User: I have a minibinder of 86 residues designed against a PadR N-terminal domain-containing transcription regulator from Candidatus Solincola.

Target: MPHGFGADWAQGRGVLKRLLGPAILLLLAEKPQHGYELMGKLKEMGVTQGRDPSVLYRFLRYLERSGMAESTLDDSGSGPARKVYNLTPDGMDMLDMWAANLEEFSSLLEQFKKRYQNLEGEKE

Starting binder: DLTPEIFRGLFLVLKEMGADKSIIGKAMTNLFEAPASDEKEEYARRVLNYLKANPGASQEEIKKLMEEFIDWLEEEIEKAEEAAAQ

The predicted pose of the binder on its target:
Amino acid sequence: MPHGFGADWAQGRGVLKRLLGPAILLLLAEKPQHGYELMGKLKEMGVTQGRDPSVLYRFLRYLERSGMAESTLDDSGSGPARKVYNLTPDGMDMLDMWAANLEEFSSLLEQFKKRYQNLEGEKE
Amino acid sequence: DLTPEIFRGLFLVLKEMGADKSIIGKAMTNLFEAPASDEKEEYARRVLNYLKANPGASQEEIKKLMEEFIDWLEEEIEKAEEAAAQ
Repeated sequence: MPHGFGADWAQGRGVLKRLLGPAILLLLAEKPQHGYELMGKLKEMGVTQGRDPSVLYRFLRYLERSGMAESTLDDSGSGPARKVYNLTPDGMDMLDMWAANLEEFSSLLEQFKKRYQNLEGEKE
Repeated sequence: DLTPEIFRGLFLVLKEMGADKSIIGKAMTNLFEAPASDEKEEYARRVLNYLKANPGASQEEIKKLMEEFIDWLEEEIEKAEEAAAQ
């Protein structure tokens, strides 16, 4: 059985790996939220691909350090204080750039599907 | 991890120079996904310094530079994926 490159490209695995960053920014653009909320939504979207939650938190800290996100402590609950993240203006611009890249990919997918559907119609 | 200031600096300079949004998005994605290494840090720093030193670069020059960088980052991602699969 093949391993690594080639085995998962047919299932779009490389594409899904590159959606994690954009998805995090998109969710933060929709509303400020805790890291645990983000993890739940990312799993629901199917973009985590079994990645450990520590990968998410490493990415969030990196976004904060690079000026794309910011956080505040929320200690209003009965448990330990937790960070609430939101995008900075630069983070919103980053999301726009990532969305543009994804739009290019989406157009390629639509072209592929259209051409494949035409083949199916011709066989009938 | 890449130095956060370099990551942000690349993003901001490319945006200021009016580079294609899709190219910026692709570069920033690959910068994040590629494994940490001295080579990645050095290459990213060279790209940033070149762009800062050449504010008059044409869009075609920027595109060529960025496509080469994007391709190199992609190769580094693929190498890391191959190693992890073995």

How does it sit?

Model: The structures and outcomes here are all model predictions, unverified by experiment. Binder helices 1 and 2 lay Phe7, Phe11, Met28 and Phe32 across a hydrophobic surface formed by the target's Phe59, Tyr62, Met68, Met94, Met97 and Trp98. Salt bridges line the edges, including those from helix 4 to target Lys17 and Arg18.

User: Rate Leu12 to Arg, in helix 1: helps, hurts or neutral?

Model: Neutral, as predicted. Leucine only brushes target Asp90, while arginine forms a salt bridge with it, perhaps too exposed to add much. The starting design remains the baseline.

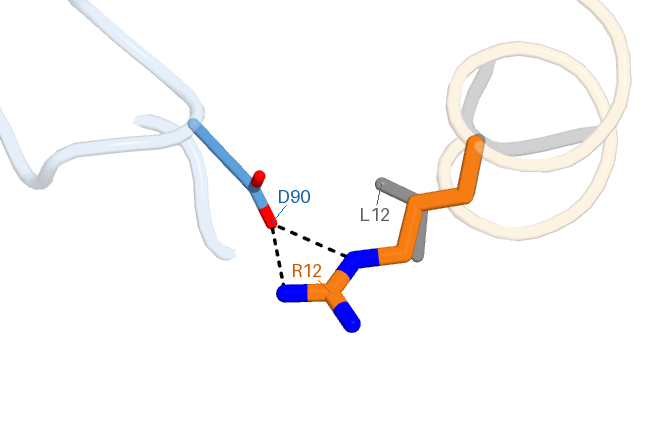
Leu12 to Arg beside target Asp90, with the old side chain gray, the new one orange and the target blue. In every panel, a dashed line is a polar contact in that particular model; the text goes by what most predictions agree on, which may be fewer bonds.

User: Would Ala85 to Glu, at the end of helix 4, give a stronger or weaker binder?

Model: Neither; predicted binding is comparable. Alanine has no lasting contact, and glutamate merely grazes target Met1.

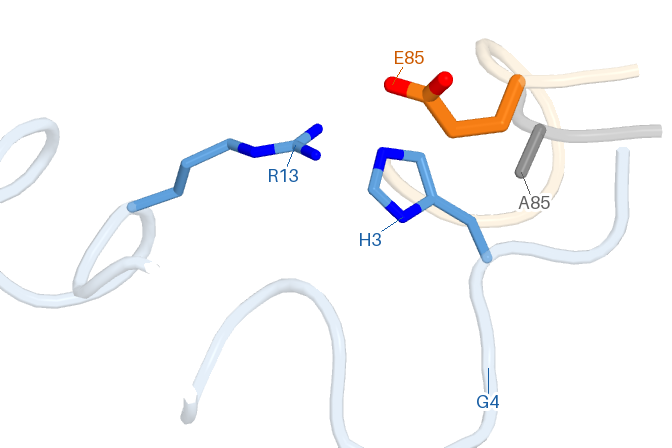
Ala85 to Glu with target His3, Gly4 and Arg13.

User: How does Ile77 to Val, also in helix 4, affect the bound state?

Model: Its modelled stability is essentially unaltered. Both side chains just skim target Arg18. Binder Asp1 loses its salt bridge to target Arg58 at no evident cost.

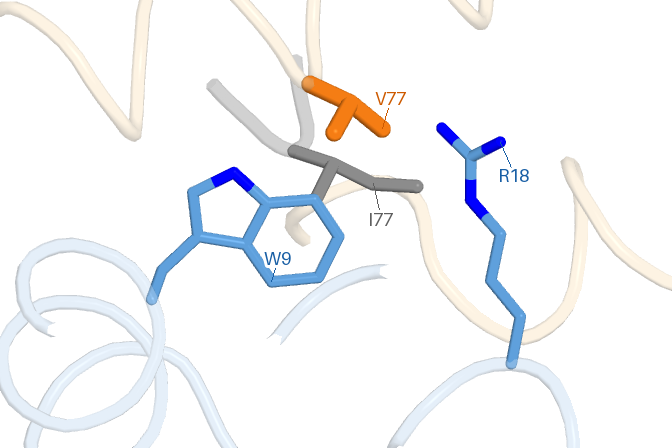
Ile77 to Val with target Trp9 and Arg18.

User: Does Asn30 to Gln, in helix 2, outperform the baseline?

Model: No, it is predicted to be on par. The longer amide makes the same faint contact with target Arg18.

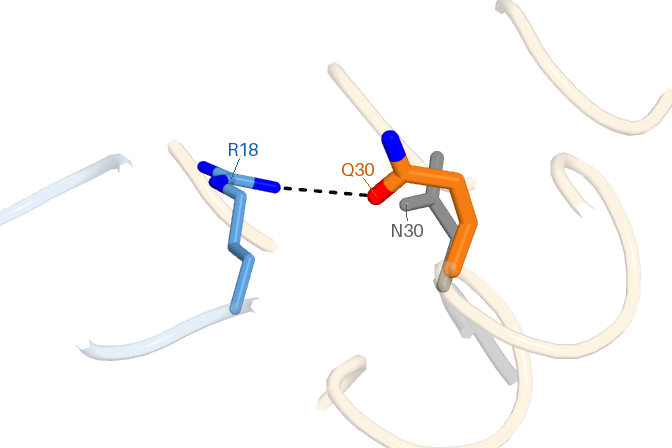
Asn30 to Gln with target Arg18.

User: Can Thr3 to Val, in helix 1, out-bind the baseline?

Model: No, the prediction is a tie. Trading hydroxyl for methyl leaves only a glancing contact with target Tyr62. None of the swaps so far is kept.

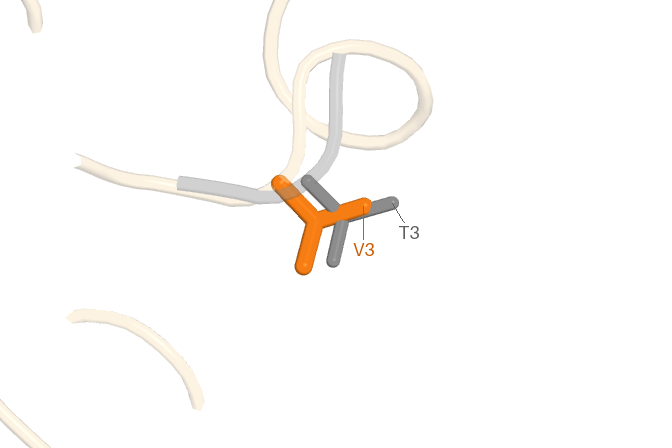
Thr3 to Val, with no target residue close enough to show.

User: Rate Phe7 to Tyr, Phe11 to Trp, Ser22 to Asn and Glu33 to Gln together.

Model: They hurt predicted binding badly. In helix 1, Tyr7 loses target Ser66, while Trp11 keeps the old partners. In helix 2, Asn22 adds a hydrogen bond to target Asn101's backbone, and Gln33 trades a salt bridge with target Arg51 for a hydrogen bond to Lys17's backbone. The larger rings may fit poorly, but no swap can be singled out.

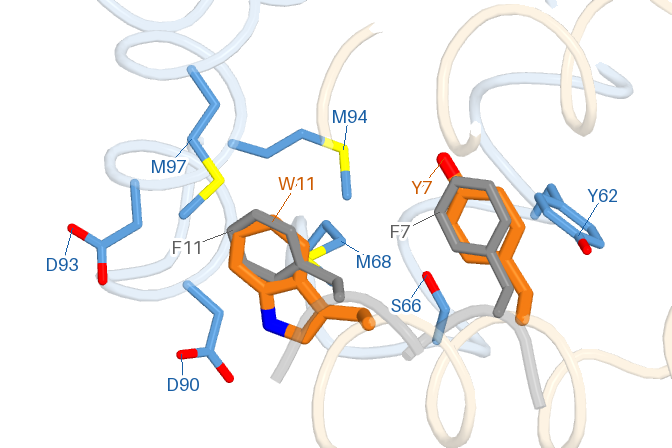
Phe7 to Tyr and Phe11 to Trp with target Tyr62, Met68, Met94 and Met97.

User: Stronger or weaker with Leu2, Pro4, Gly25 and Met28 all swapped to Ala?

Model: Stronger, by prediction, and this mutant becomes the baseline. Near the N-terminus, Ala2 gives up a backbone hydrogen bond to target Tyr62, while Ala4 keeps proline's contacts. In helix 2, Ala25 adds packing against target Met97 and Trp98. Ala28 still meets target Met94 and Trp98, and its backbone hydrogen-bonds to Tyr62. Alanine may steady the helix and let it sit closer, though the credit belongs to the set.

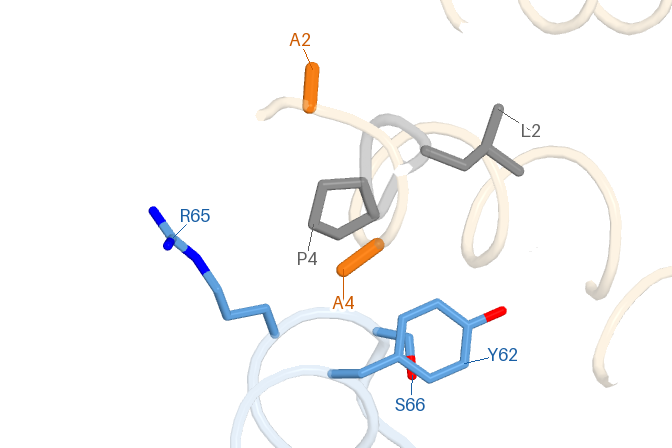
Leu2 to Ala and Pro4 to Ala with target Tyr62, Arg65 and Ser66.

User: What does Phe32 to Arg, in helix 2, do to the bound state?

Model: It is strongly destabilised in the model. Phenylalanine nestles among target Val55, Arg58, Phe59 and Tyr62, whereas arginine retains only Phe59 and Tyr62. Binder Ala25 and Ala28 also lose contacts with target Trp98. A positive charge probably suits this greasy, arginine-flanked patch poorly.

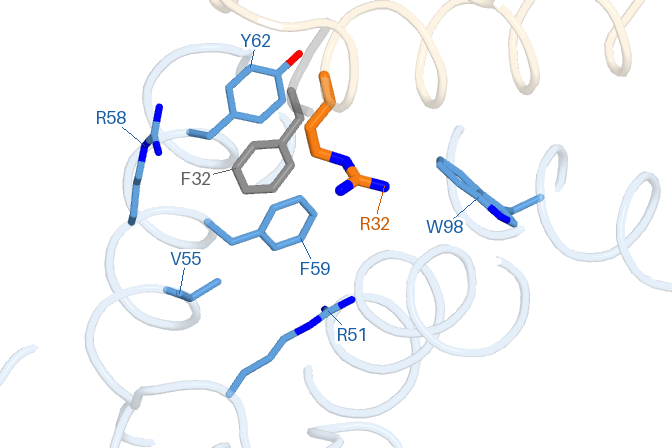
Phe32 to Arg with target Val55, Arg58, Phe59 and Tyr62.

User: Does combining Ala4 to Leu, Phe11 to Tyr, Ile24 to Leu and Asp71 to Asn outperform the baseline?

Model: No, it is predicted to do far worse, and the model cannot place it reliably. In the baseline, Ala4 lies against target Tyr62, Arg65 and Ser66, Phe11 and Ile24 share target Met97, and Asp71 in helix 4 has no steady partner. Crowding is plausible, but there are no trustworthy new contacts to check.

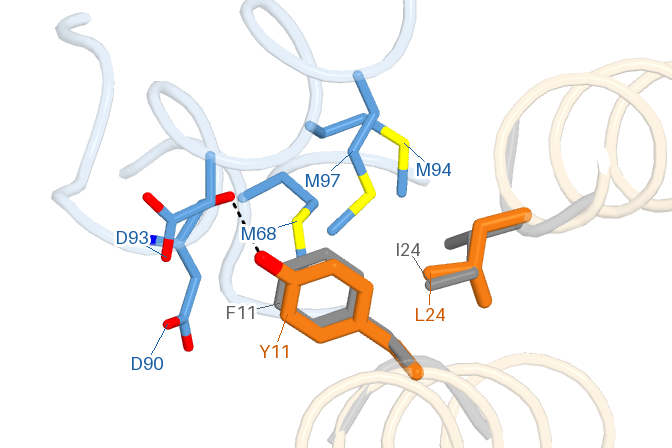
Phe11 to Tyr and Ile24 to Leu with target Met68, Met94 and Met97.

User: Can Phe11 to Met alone out-bind the baseline?

Model: No, its predicted binding falls far short. Methionine keeps target Met68, Asp90 and Met94 but loses Met97, as does binder Ala25. A flexible chain seems unable to fill this site as the flat phenyl ring does.

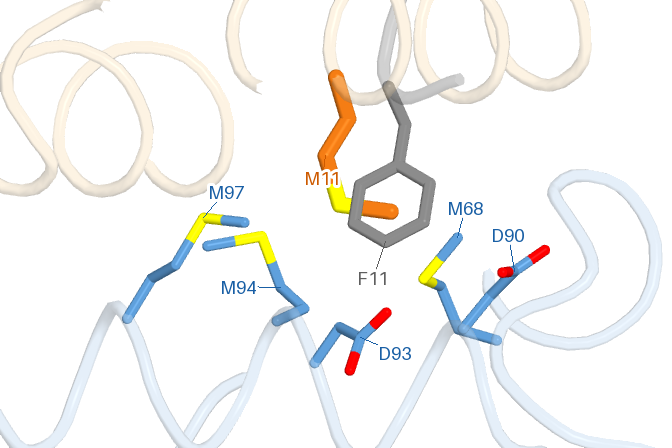
Phe11 to Met with target Met68, Asp90, Met94 and Met97.

User: Rate Phe7 to Ile, Leu31 to Phe, Glu33 to Ala and Glu74 to Gln together.

Model: They hurt greatly in the prediction, which finds no dependable binding arrangement. The mutant removes a ring resting on target Met94, enlarges a helix 2 residue near target Tyr62, and drops the acids paired with target Arg51 and Arg18. Which change matters most is unresolved.

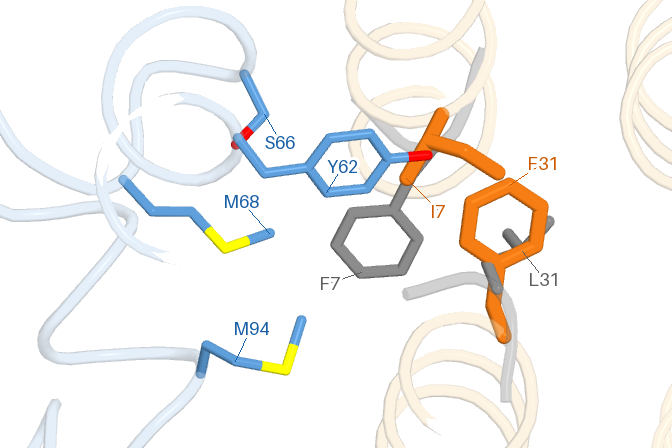
Phe7 to Ile and Leu31 to Phe with target Tyr62, Ser66, Met68 and Met94.

User: Stronger or weaker with Glu5 to Leu, Ala25 to Glu, Leu31 to His and Glu81 to Asp?

Model: Much weaker, the model predicts. Leu5 forfeits a salt bridge to target Arg65. Glu25 hydrogen-bonds to target Asn101 but pushes a charge against Met97 and Trp98. His31 gains a hydrogen bond to target Tyr62, and Asp81 keeps target Lys17 while nearing the like-charged Asp8. Burying Glu25 could be costly, though it is not tested alone.

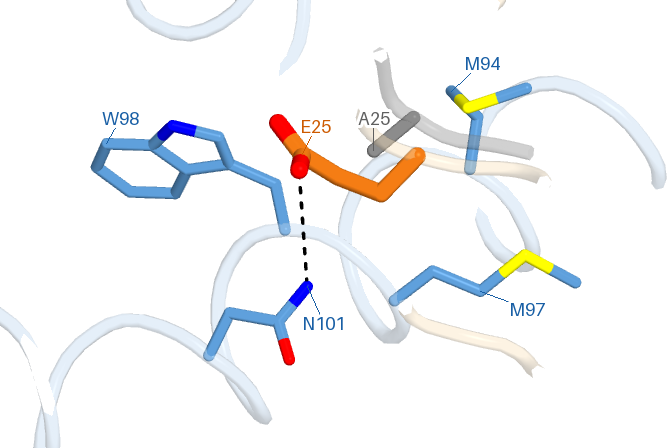
Ala25 to Glu with target Met94, Met97, Trp98 and Asn101.

User: How do Arg8 to Ser, Glu75 to Pro, Glu78 to Tyr and Glu81 to Asp affect the bound state?

Model: It is predicted to be destabilised. Ser8 preserves the contacts with target Ser66, Asp81 still pairs with target Lys17, and binder positions 75 and 78 stay clear of the target. Binder Phe32 slips off target Arg58, but contacts explain little here. Proline might disrupt helix 4.

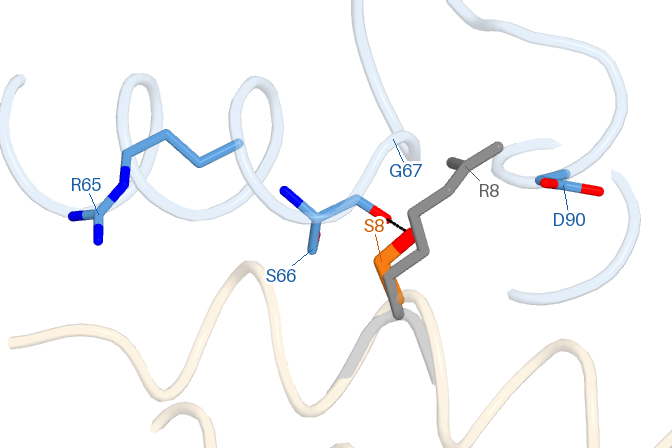
Arg8 to Ser with target Arg65, Ser66, Gly67 and Asp90.

User: Does Ser22 to Thr, early in helix 2, outperform the baseline?

Model: Yes, it is predicted to, and it becomes the new baseline. Serine hydrogen-bonds to target Asn101, whereas threonine fits against Ala100, Asn101 and Glu104. The added methyl probably makes a snugger fit.

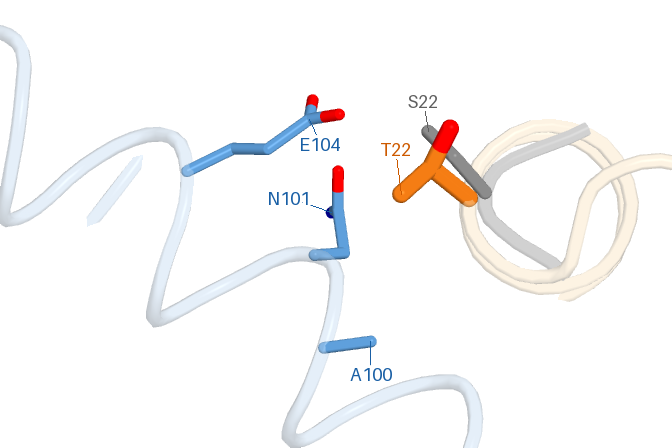
Ser22 to Thr with target Ala100, Asn101 and Glu104.

User: Can Thr22 to Glu out-bind that baseline?

Model: No, it falls short in the prediction. Threonine's packing disappears, and glutamate sits near target Glu104, where repulsion is likely. Binder Ala25 and Lys26 also lose target Asn101.

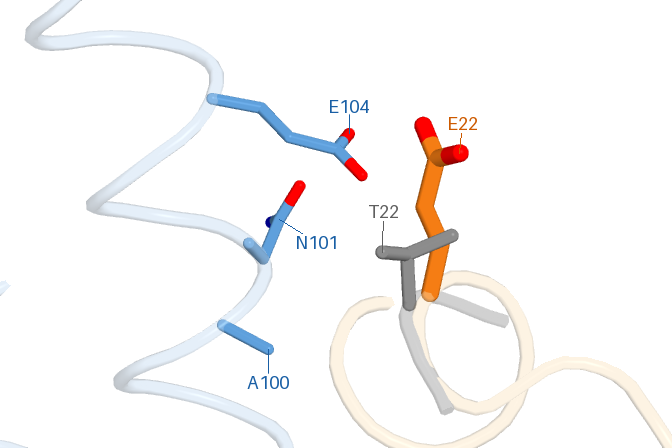
Thr22 to Glu with target Ala100, Asn101 and Glu104.

User: Rate Thr29 to Asp, in the middle of helix 2.

Model: It hurts predicted binding. Aspartate gains a salt bridge to target Arg18 but loses threonine's hydrogen bond to target Trp98. The ion pair apparently cannot repay that loss and the cost of drawing a charge out of water.

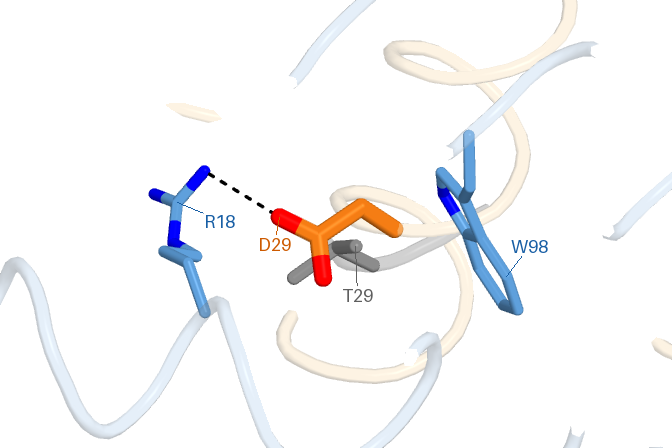
Thr29 to Asp with target Arg18 and Trp98.

User: Stronger or weaker with Lys26 to Arg, one turn earlier?

Model: Neither; the computed binding is comparable. Lysine rests on target Asn101, while arginine, with the same charge, hardly reaches it. That contact seems dispensable.

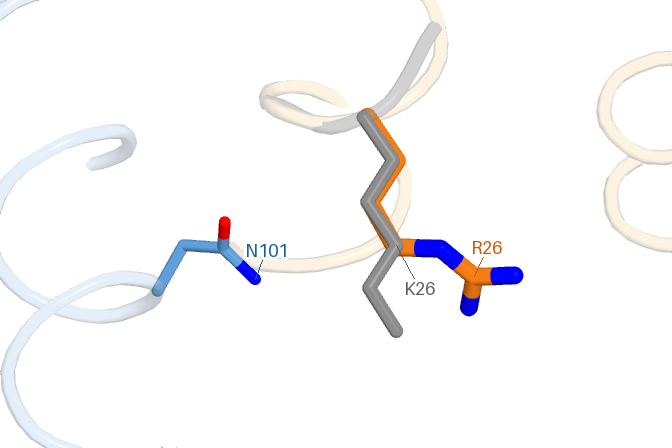
Lys26 to Arg with target Asn101.

User: What does Glu75 to Tyr, in helix 4, do to the bound state?

Model: Its predicted stability is about the same. Glutamate only grazes target His3 and tyrosine finds no steady partner, so the baseline stands.

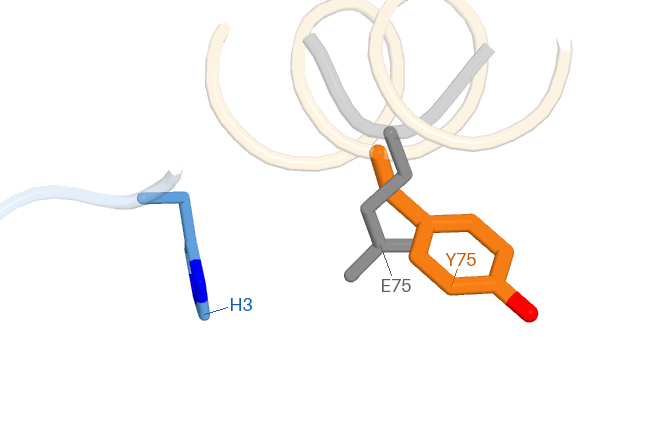
Glu75 to Tyr with target His3.

User: Does Glu33 to Trp, in helix 2, outperform the baseline?

Model: Yes, in the prediction, and it is kept. The salt bridge to target Arg51 goes, but tryptophan settles against target Lys17, Leu20, Val55 and Phe59 and hydrogen-bonds to Lys17's backbone. The indole likely covers hydrophobic surface that glutamate leaves unused.

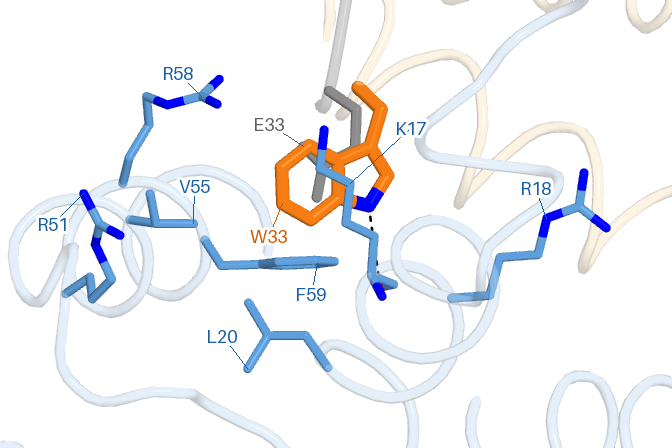
Glu33 to Trp with target Lys17, Leu20, Arg51, Val55 and Phe59.

User: Which design comes out best, and what does this target want?

Model: The best carries Ala2, Ala4, Thr22, Ala25, Ala28 and Trp33. Its modelled interface is confident, and it is predicted to bind far better than the start.

Final binder: DATAEIFRGLFLVLKEMGADKTIIAKAATNLFWAPASDEKEEYARRVLNYLKANPGASQEEIKKLMEEFIDWLEEEIEKAEEAAAQ

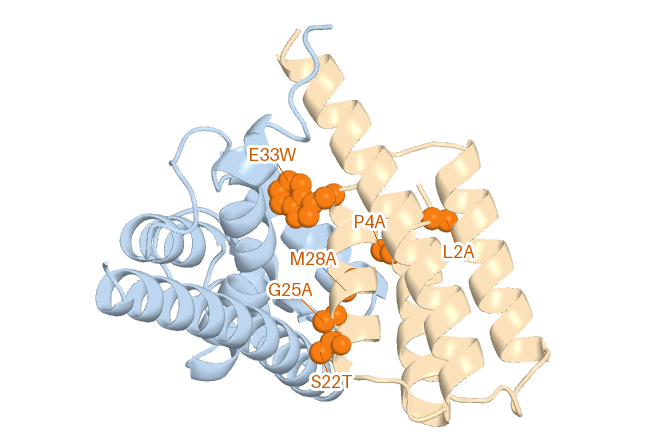
The final complex, with the target pale blue, the binder pale orange and changed side chains as orange spheres.

The predictions favor aromatic anchors: binder Phe11 among the target's methionines, Phe32 against target Phe59 and Tyr62, and Trp33 by target Leu20 and Val55. Phe7 also looks worth keeping, though it is only changed alongside other residues.

They favor small side chains where helix 2 runs close to the target: Thr22 by target Asn101, Thr29 hydrogen-bonding to target Trp98 and, on evidence from a combined swap, Ala25 and Ala28. Salt bridges frame this core, including binder Lys15 with target Asp90 and Asp93, and binder Glu74 and Glu81 with target Arg18 and Lys17.

They disfavor methionine at binder position 11, arginine at 32 and acids at 22 or 29, while single swaps at the fringe make little predicted difference.